Changes to a nanobody against a CBM-cenC domain-containing protein

The target is a CBM-cenC domain-containing protein from Mesorhizobium sp.

Target sequence: MRAALRTVLFSRGFGPELITNGTFDTDLTGWTDSDTGTGESTWSAGAMRLVGVDASNRARRSQVKTLVSGRTYRITFDYVASSGAASIAVGTAVGSASMVSISGPLGIGFFVASQTSVTITAMTGSGGGDVTFDNITLKEQL

Starting nanobody, numbered sequentially along the chain shown: QVQLQESGGGLVQAGGSLRLSCAASGNIRGLKIMGWYRQAPGKEREFVAAIDLVGLTNYADSVKGRFTISRDNAKNTVYLQMNSLKPEDTAVYYCASGGGEYWGQGTQVTVSS

In silico complex, binder last:
């Protein structure tokens, strides 16, 4: 496969990156801390680490995006769960998964924006978890 | 702009061992989490193991206790040590990163009874 064709296959059909600070090179800036109870969301070795215990004690980080209602978007991420699980929830408020919920280990999923204000939440599951996220992306499917 | 190259596959008797390697090159600064996946003929690709930069790991239940993922950050290489191999482990093994954006070409592992 020639280099130009590879670029077309992987870059065509998607818009620009919409996530603020999805690579976590230095910190979690852009991701609002919404931890509940004893949940802990931290920066760890260039990644977002979420440690939660249960449904009342969740690690959660979120950001709000202005999208175009009716358009399709793709989320991708890298994911390691040393215990339990976590997900990327897309919805109308922090923790809402009304549009999609995507978990690892292979982090990829699609959703149609049901409104213009969309909240992206990384959060531990109701059974808890110790999970590391990196390279979180959000792009419109064109 | 990331290339992943698997090596170390081959034919091995049940109960044997193999060590797979995944060498990463190109713009690899953002590749902090690396994973191994496998696909047997007629089956969907399935997760095997993943590791982050500090050595946190996760394994599929079917390989826990038998496989070990590790990394050498100086060599930009991730390894999968596969012990106590079973015929059910026969598959093409792939390394991947970037939420599935980057995949190696795969290396065949065949476990004979």
């Amino acid at each position: 496969m020639r280099a130009a064709l590879r670029t077309v296959l992987f870059s065509r059909g998607f818009g620009p990156e919409l996530i603020t600070n999805g690579t976590f090179d230095t910190d979690l800036t852009g991701w609002t801390d919404s931890d509940t109870g004893t949940g802990e969301s931290t920066w760890s070795a260039g990644a977002m680490r979420l440690v939660g215990v249960d449904a009342s004690n969740r690690a959660r980080r979120s950001q709000v995006k202005t999208l175009v209602s009716g358009r399709t978007y793709r989320i991708t991420f890298d994911y390691v769960a040393s215990s339990g699980a976590a997900s990327i929830a897309v919805g109308t408020a922090v923790g809402s998964a009304s549009m999609v919920s995507i978990s690892g280990p292979l982090g990829i999923g699609f959703f149609v924006a049901s409104q213009t204000s969309v909240t992206i939440t990384a959060m531990t599951g109701s059974g808890g978890g110790d999970v590391t996220f990196d390279n979180i992306t959000l792009k419109e499917q064109l | 702009q990331v290339q992943l190259q698997e090596s170390g596959g081959g034919l091995v008797q049940a109960g044997g061992s193999l060590r797979l390697s995944c060498a990463a090159s190109g713009n690899i600064r953002g590749l902090k989490i690396m994973g191994w996946y496998r696909q047997a003929p007629g089956k969907e690709r399935e997760f095997v193991a993943a590791i982050d930069l500090v050595g946190l790991t996760n394994y599929a239940d079917s390989v826990k206790g038998r496989f070990t993922i590790s990394r050498d950050n100086a060599k930009n290489t991730v390894y999968l040590q596969m012990n106590s191999l079973k015929p059910e482990d026969t598959a093409v093994y792939y390394c991947a990163s970037g939420g599935g954006e980057y995949w190696g070409q795969g290396t065949q592992v065949t476990v004979s009874s």

All structures here are computed models, and every gain, loss or neutral effect is a computational estimate, not a measurement.

1. The first mutant is G99R, in CDR3 of the binder. It underperforms the starting design in silico, so the start remains the current lead. Gly99 makes a backbone hydrogen bond to the target's Asp78, and Arg99 keeps it. What disappears is elsewhere: the binder's Trp103 no longer packs against Leu106 of the target. A likely reason is size, since a long side chain now sits where there was none and may shift the loop around it.

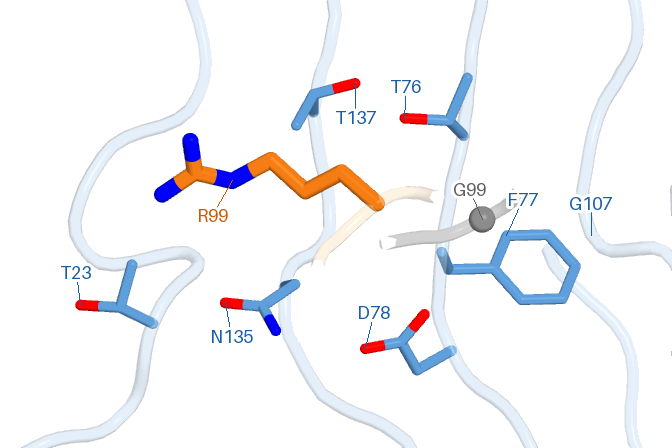
Close-up of G99R, with the old side chain in gray, the new one in orange and target residues, including Asp78 and Gly107, in blue. Here and below, any dashes link polar atoms that lie close in one sampled model; the text goes by what most predictions agree on, which may be fewer bonds.

2. Next comes S97N, at the start of CDR3. This change is predicted to be severely damaging, and the starting design stays in the lead. Ser97 has only a slight contact with the target's Asp78. With Asn97, the model no longer settles on a reliable placement of the binder, so there are no new contacts to interpret. Asparagine is polar and only modestly larger than serine, and the contacts do not explain so large a loss.

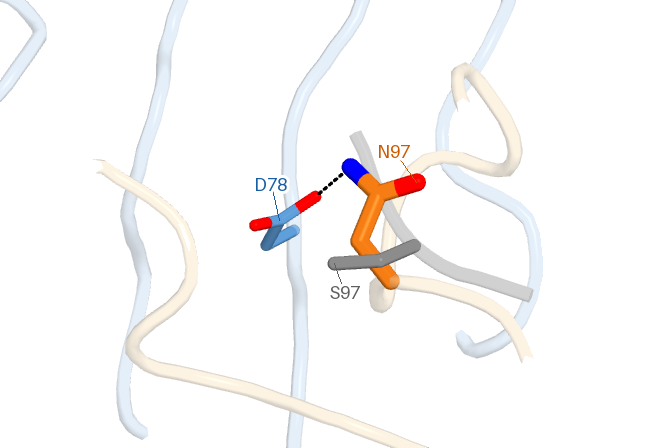
Close-up of S97N beside the target's Asp78.

3. The third mutant carries L56I, in CDR2. It is predicted to strengthen binding, and it becomes the current lead. Leu56 touches Arg49, Val80 and Thr132 of the target only lightly, whereas Ile56 packs against Ser82. Gly99 also gains a backbone hydrogen bond to Thr76. Yet there are losses: the side chains of Tyr37 and Asn58 give up hydrogen bonds to the backbone of Pro105 and Ala81, and Trp103 leaves Leu106. Isoleucine is as greasy as leucine but differently shaped, so a better local fit is possible, though the contacts do not fully account for the gain.

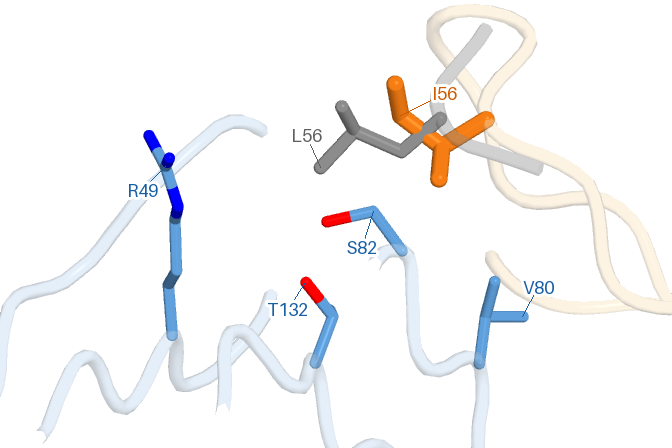
Close-up of L56I with the target's Arg49, Val80, Ser82 and Thr132.

4. Now D52F, also in CDR2, added to L56I. This mutant outperforms the current lead in silico and replaces it. Asp52 packs only against the target's Val80. Phe52 keeps that contact and adds Ala45, Ala47 and Thr132, while the binder's neighboring Ala50 now packs against Val80 too. The inference is simple: this patch of the target is mostly nonpolar, and a broad aromatic ring suits it better than a small charged acid.

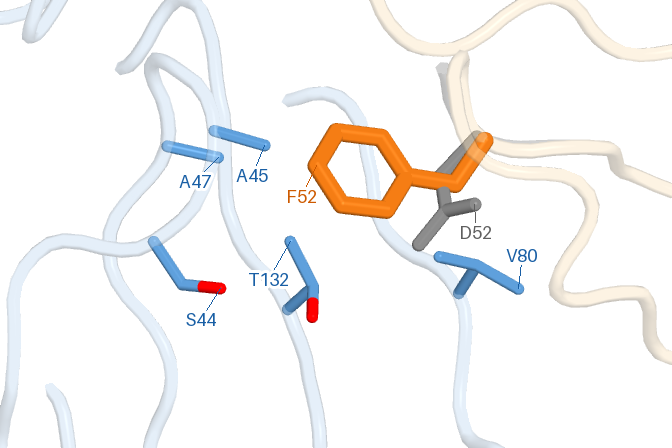
Close-up of D52F with the target's Ser44, Ala45, Ala47, Val80 and Thr132.

5. We return to position 97 with S97R. This change is predicted to be tolerated, with binding about level with the current lead, which is kept without it. Arg97 packs against the target's Asp78 and Asn135 and forms a salt bridge with Asp78, as opposite charges allow. Gly99 gains a backbone-to-backbone hydrogen bond with Gly107. In exchange, Phe52 loses Val80, Ile56 loses Ser82, and Gly99 loses its hydrogen bond to Thr76. The new attraction is probably offset by those losses.

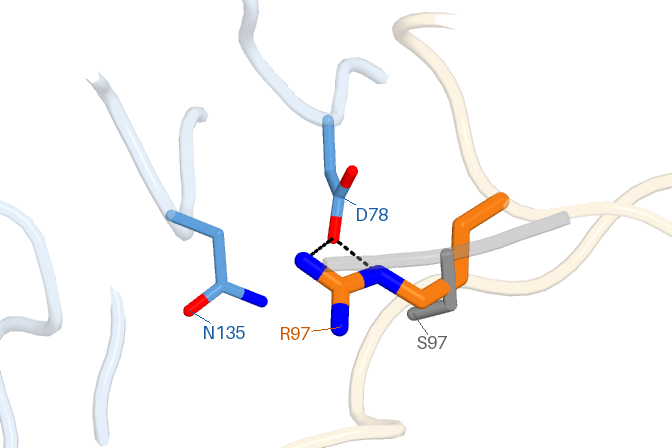
Close-up of S97R with the target's Asp78 and Asn135.

6. G99R appears again, this time on the lead that carries L56I and D52F. It is predicted to weaken binding drastically, and the lead is unchanged. In this lead, the backbone of Gly99 hydrogen-bonds to both Thr76 and Asp78 of the target. With Arg99, no dependable binding pose emerges. As in the first mutant, the bulk of arginine is the likely problem, and it seems to cost more in this background.

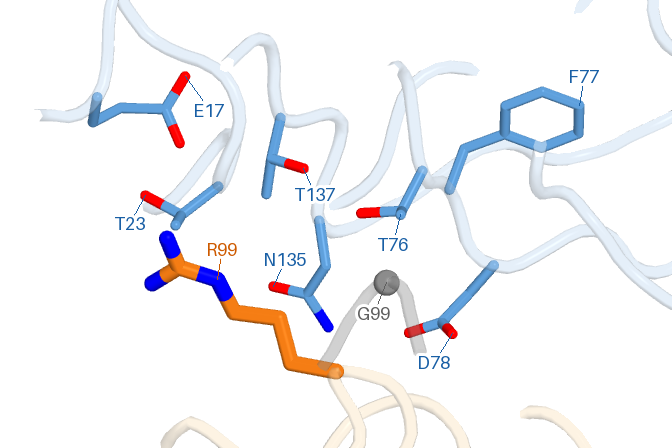
Close-up of G99R in the newer lead, with target residues including Thr76, Phe77, Asp78 and Asn135.

7. The seventh mutant combines G30R + V54T, one change in CDR1 and one in CDR2. Together they are predicted to be advantageous, and both are carried into the new lead. Gly30 offers the target's Asn135 a backbone hydrogen bond. Arg30 keeps that bond and also packs against Thr23, and its long, polar side chain plausibly suits these polar neighbors. Residue 54 has only a faint contact with Ala45, whether valine or threonine. The binder's Glu101 loses a salt bridge with Lys139. Since the two changes arrive together, neither can claim the improvement alone.

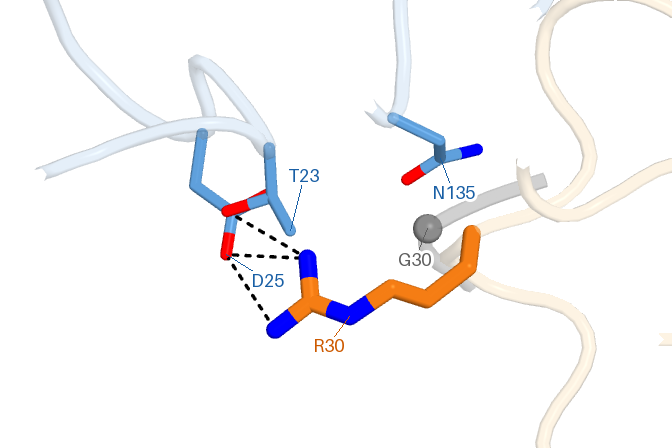
Close-up of G30R with the target's Thr23, Asp25 and Asn135.

8. K32L brings us back to CDR1. This change is predicted to be severely damaging, and the lead stays as it is. Lys32 is a busy residue: its side chain hydrogen-bonds to the backbone of the target's Thr23 and Gly46, forms salt bridges with Asp25 and Asp134, and packs against Gly46 and Asp134. Leu32 leaves the model without a credible pose. Leucine carries no charge, so it cannot pair with the two aspartates, which probably explains much of the loss.

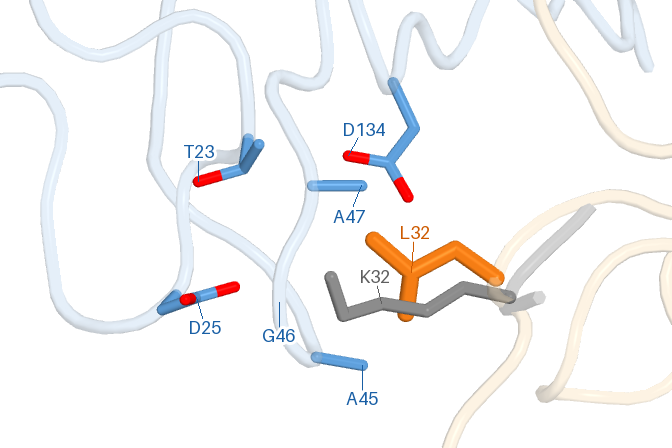
Close-up of K32L, laid onto the earlier design's pose, with target residues including Thr23, Asp25, Gly46 and Asp134.

9. Here T57I + S97G are tested as a pair, in CDR2 and CDR3. The mutant performs about as well as the current lead in silico, so the pair is tolerated but not carried forward. Thr57 lies at the fringe of the interface, near the target's Val80, Ala81 and Ser82, and Ile57 is similarly marginal. Gly97, like Ser97, only grazes Asp78. Arg30 gains packing against Asn135. With so little altered at either site, a neutral result is unsurprising, though opposing small effects could be hidden in the pair.

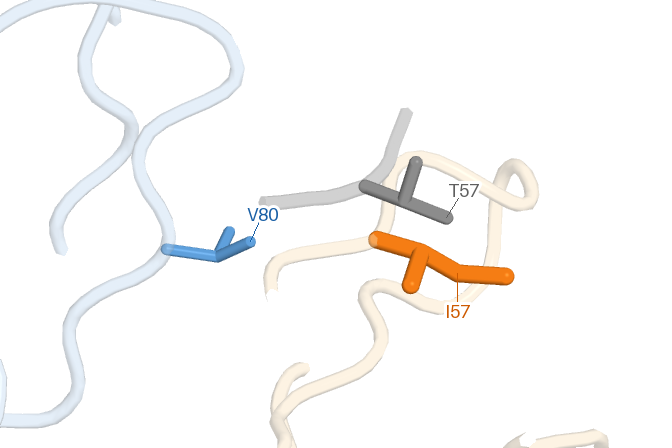
Close-up of T57I beside the target's Val80.

10. R30S + G99A changes CDR1 and CDR3 at once. The pair underperforms in silico, and the lead keeps Arg30 and Gly99. Ser30 retains the backbone hydrogen bond to the target's Asn135 but loses the packing against Thr23, as expected for a much shorter side chain. Ala99 packs against Thr76 and Phe77 and keeps its backbone hydrogen bond to Asp78, but loses the one to Thr76. The combination does not reveal which change does more harm.

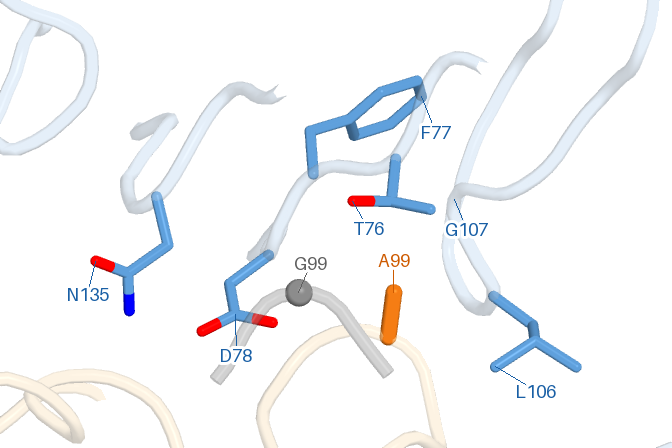
Close-up of G99A with target residues including Thr76, Phe77, Asp78 and Asn135.

11. Position 30 is then changed alone, by R30P. This is predicted to weaken binding, and Arg30 stays in the lead. Pro30 has no lasting contact with the target, so both the packing against Thr23 and the backbone hydrogen bond to Asn135 are gone. Meanwhile Glu101 gains salt bridges with the target's Arg74 and Lys139, which evidently do not make up the difference. Proline is short, nonpolar and rigid, a plausible reason it cannot replace arginine here.

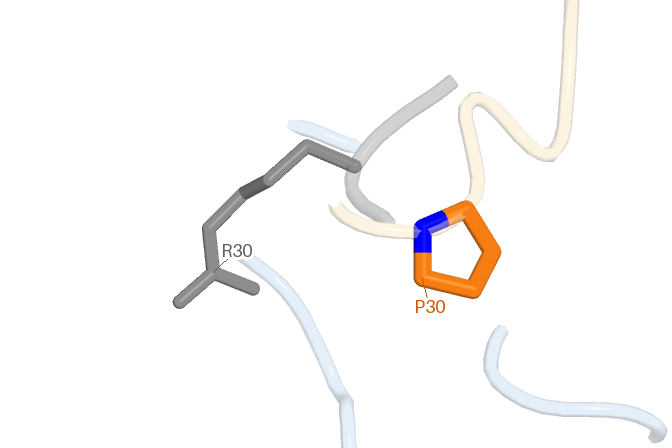
Close-up of R30P, with the old binder laid onto the new pose and no target residue close enough to be drawn.

12. G100L sits in the middle of CDR3. The mutant is predicted to strengthen binding, and Leu100 joins the current lead. Gly100 has just a weak contact with the target's Asp78. Leu100 makes a backbone hydrogen bond to Asp78 and packs against Leu106 and Gly107, while Glu101 next door gains salt bridges with Arg74 and Lys139. The likely benefit is a nonpolar side chain meeting the nonpolar Leu106, where glycine had nothing to offer.

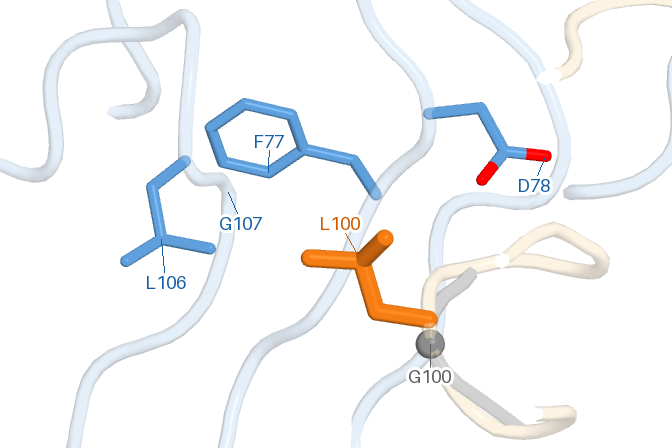
Close-up of G100L with the target's Phe77, Asp78, Leu106 and Gly107.

13. I33R replaces a CDR1 residue at the heart of the contact area. It is predicted to be severely damaging, and Ile33 remains. That isoleucine packs against a long run of target residues: Asp78, Tyr79, Val80, Thr132, Phe133 and Asp134. Arg33 yields no trustworthy pose. Two aspartates are nearby, yet their charge does not rescue the mutant. Probably a large, charged side chain is a poor substitute for a compact, nonpolar one in this packed setting.

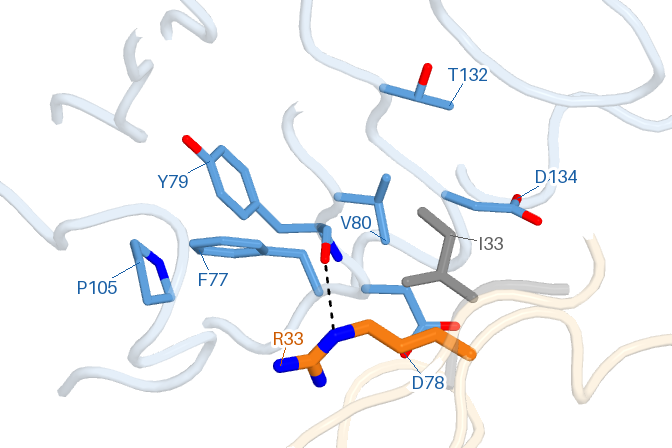
Close-up of I33R with target residues including Asp78, Tyr79, Val80, Thr132 and Asp134.

14. S97D + G98V puts two neighboring changes into CDR3. Together they are predicted to weaken binding drastically, and neither is kept. Ser97 lightly touches the target's Asp78, and Gly98 makes a backbone hydrogen bond to it. In the mutant, the binder has no convincing placement. Asp97 would bring a negative charge toward Asp78, so repulsion may contribute, but Val98 adds bulk at the same moment and the two effects cannot be separated.

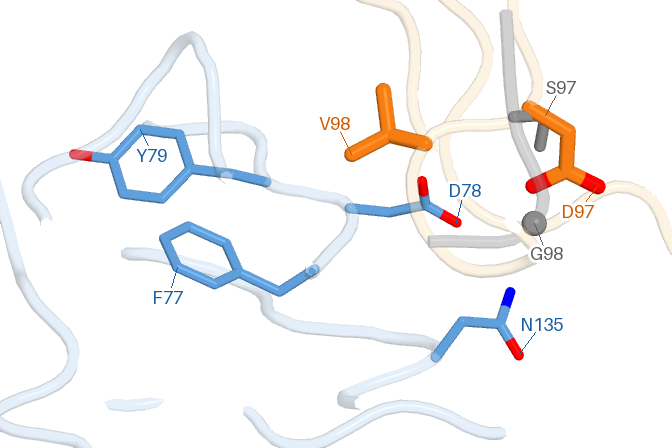
Close-up of G98V and S97D, laid onto the earlier design's pose, with the target's Phe77, Asp78, Tyr79 and Asn135.

15. G99P revisits position 99. This change is predicted to be severely damaging, and Gly99 stays. Pro99 does pack against the target's Thr76, Gly107 and Ile108, but the backbone hydrogen bonds to Thr76 and Asp78 vanish. Its neighbor Leu100 also loses its backbone hydrogen bond to Asp78 and its packing on Gly107, gaining only Arg74. Proline's rigid ring probably prevents the loop from keeping its earlier shape, and the added packing does not compensate.

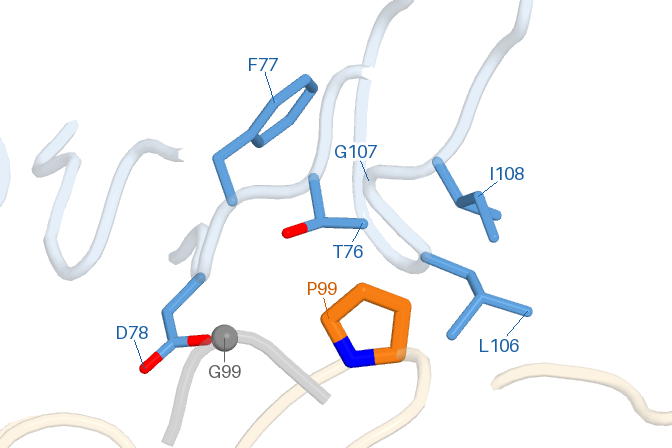
Close-up of G99P, with the old binder laid onto the new pose and target residues including Thr76, Asp78, Gly107 and Ile108.

The overall best is therefore the mutant from the twelfth trial, carrying G30R + D52F + V54T + L56I + G100L, and it is predicted to bind far better than the start.

Best design: QVQLQESGGGLVQAGGSLRLSCAASGNIRRLKIMGWYRQAPGKEREFVAAIFLTGITNYADSVKGRFTISRDNAKNTVYLQMNSLKPEDTAVYYCASGGLEYWGQGTQVTVSS

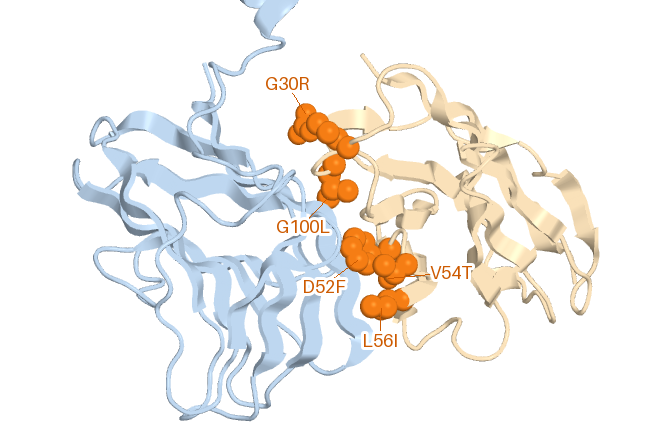
The whole final complex, with the target in pale blue, the binder in pale orange and the side chains that differ from the start as orange spheres.

What does this target want from a binder? The predictions favor a positive charge at position 32, facing Asp25 and Asp134, and a compact nonpolar residue at 33; leucine at the first and arginine at the second both fail badly. In CDR2, they favor an aromatic ring at 52 against Ala45, Ala47, Val80 and Thr132, and isoleucine over leucine at 56. At 30, arginine does better than proline, while the cases against glycine and serine rest on paired changes.

In CDR3, position 99 favors glycine: arginine and proline both lose, and alanine loses alongside R30S. Position 100 favors leucine, near Leu106. Position 97 accepts arginine, and glycine in a pair, but not asparagine; aspartate is suspect, though tested only with G98V. Keeping Gly98 is prudent for the same reason. Above all, the predictions advise against bulk at 99, lost charge at 32 and added charge at 33, and they warn that a new contact helps little if it disturbs the old ones.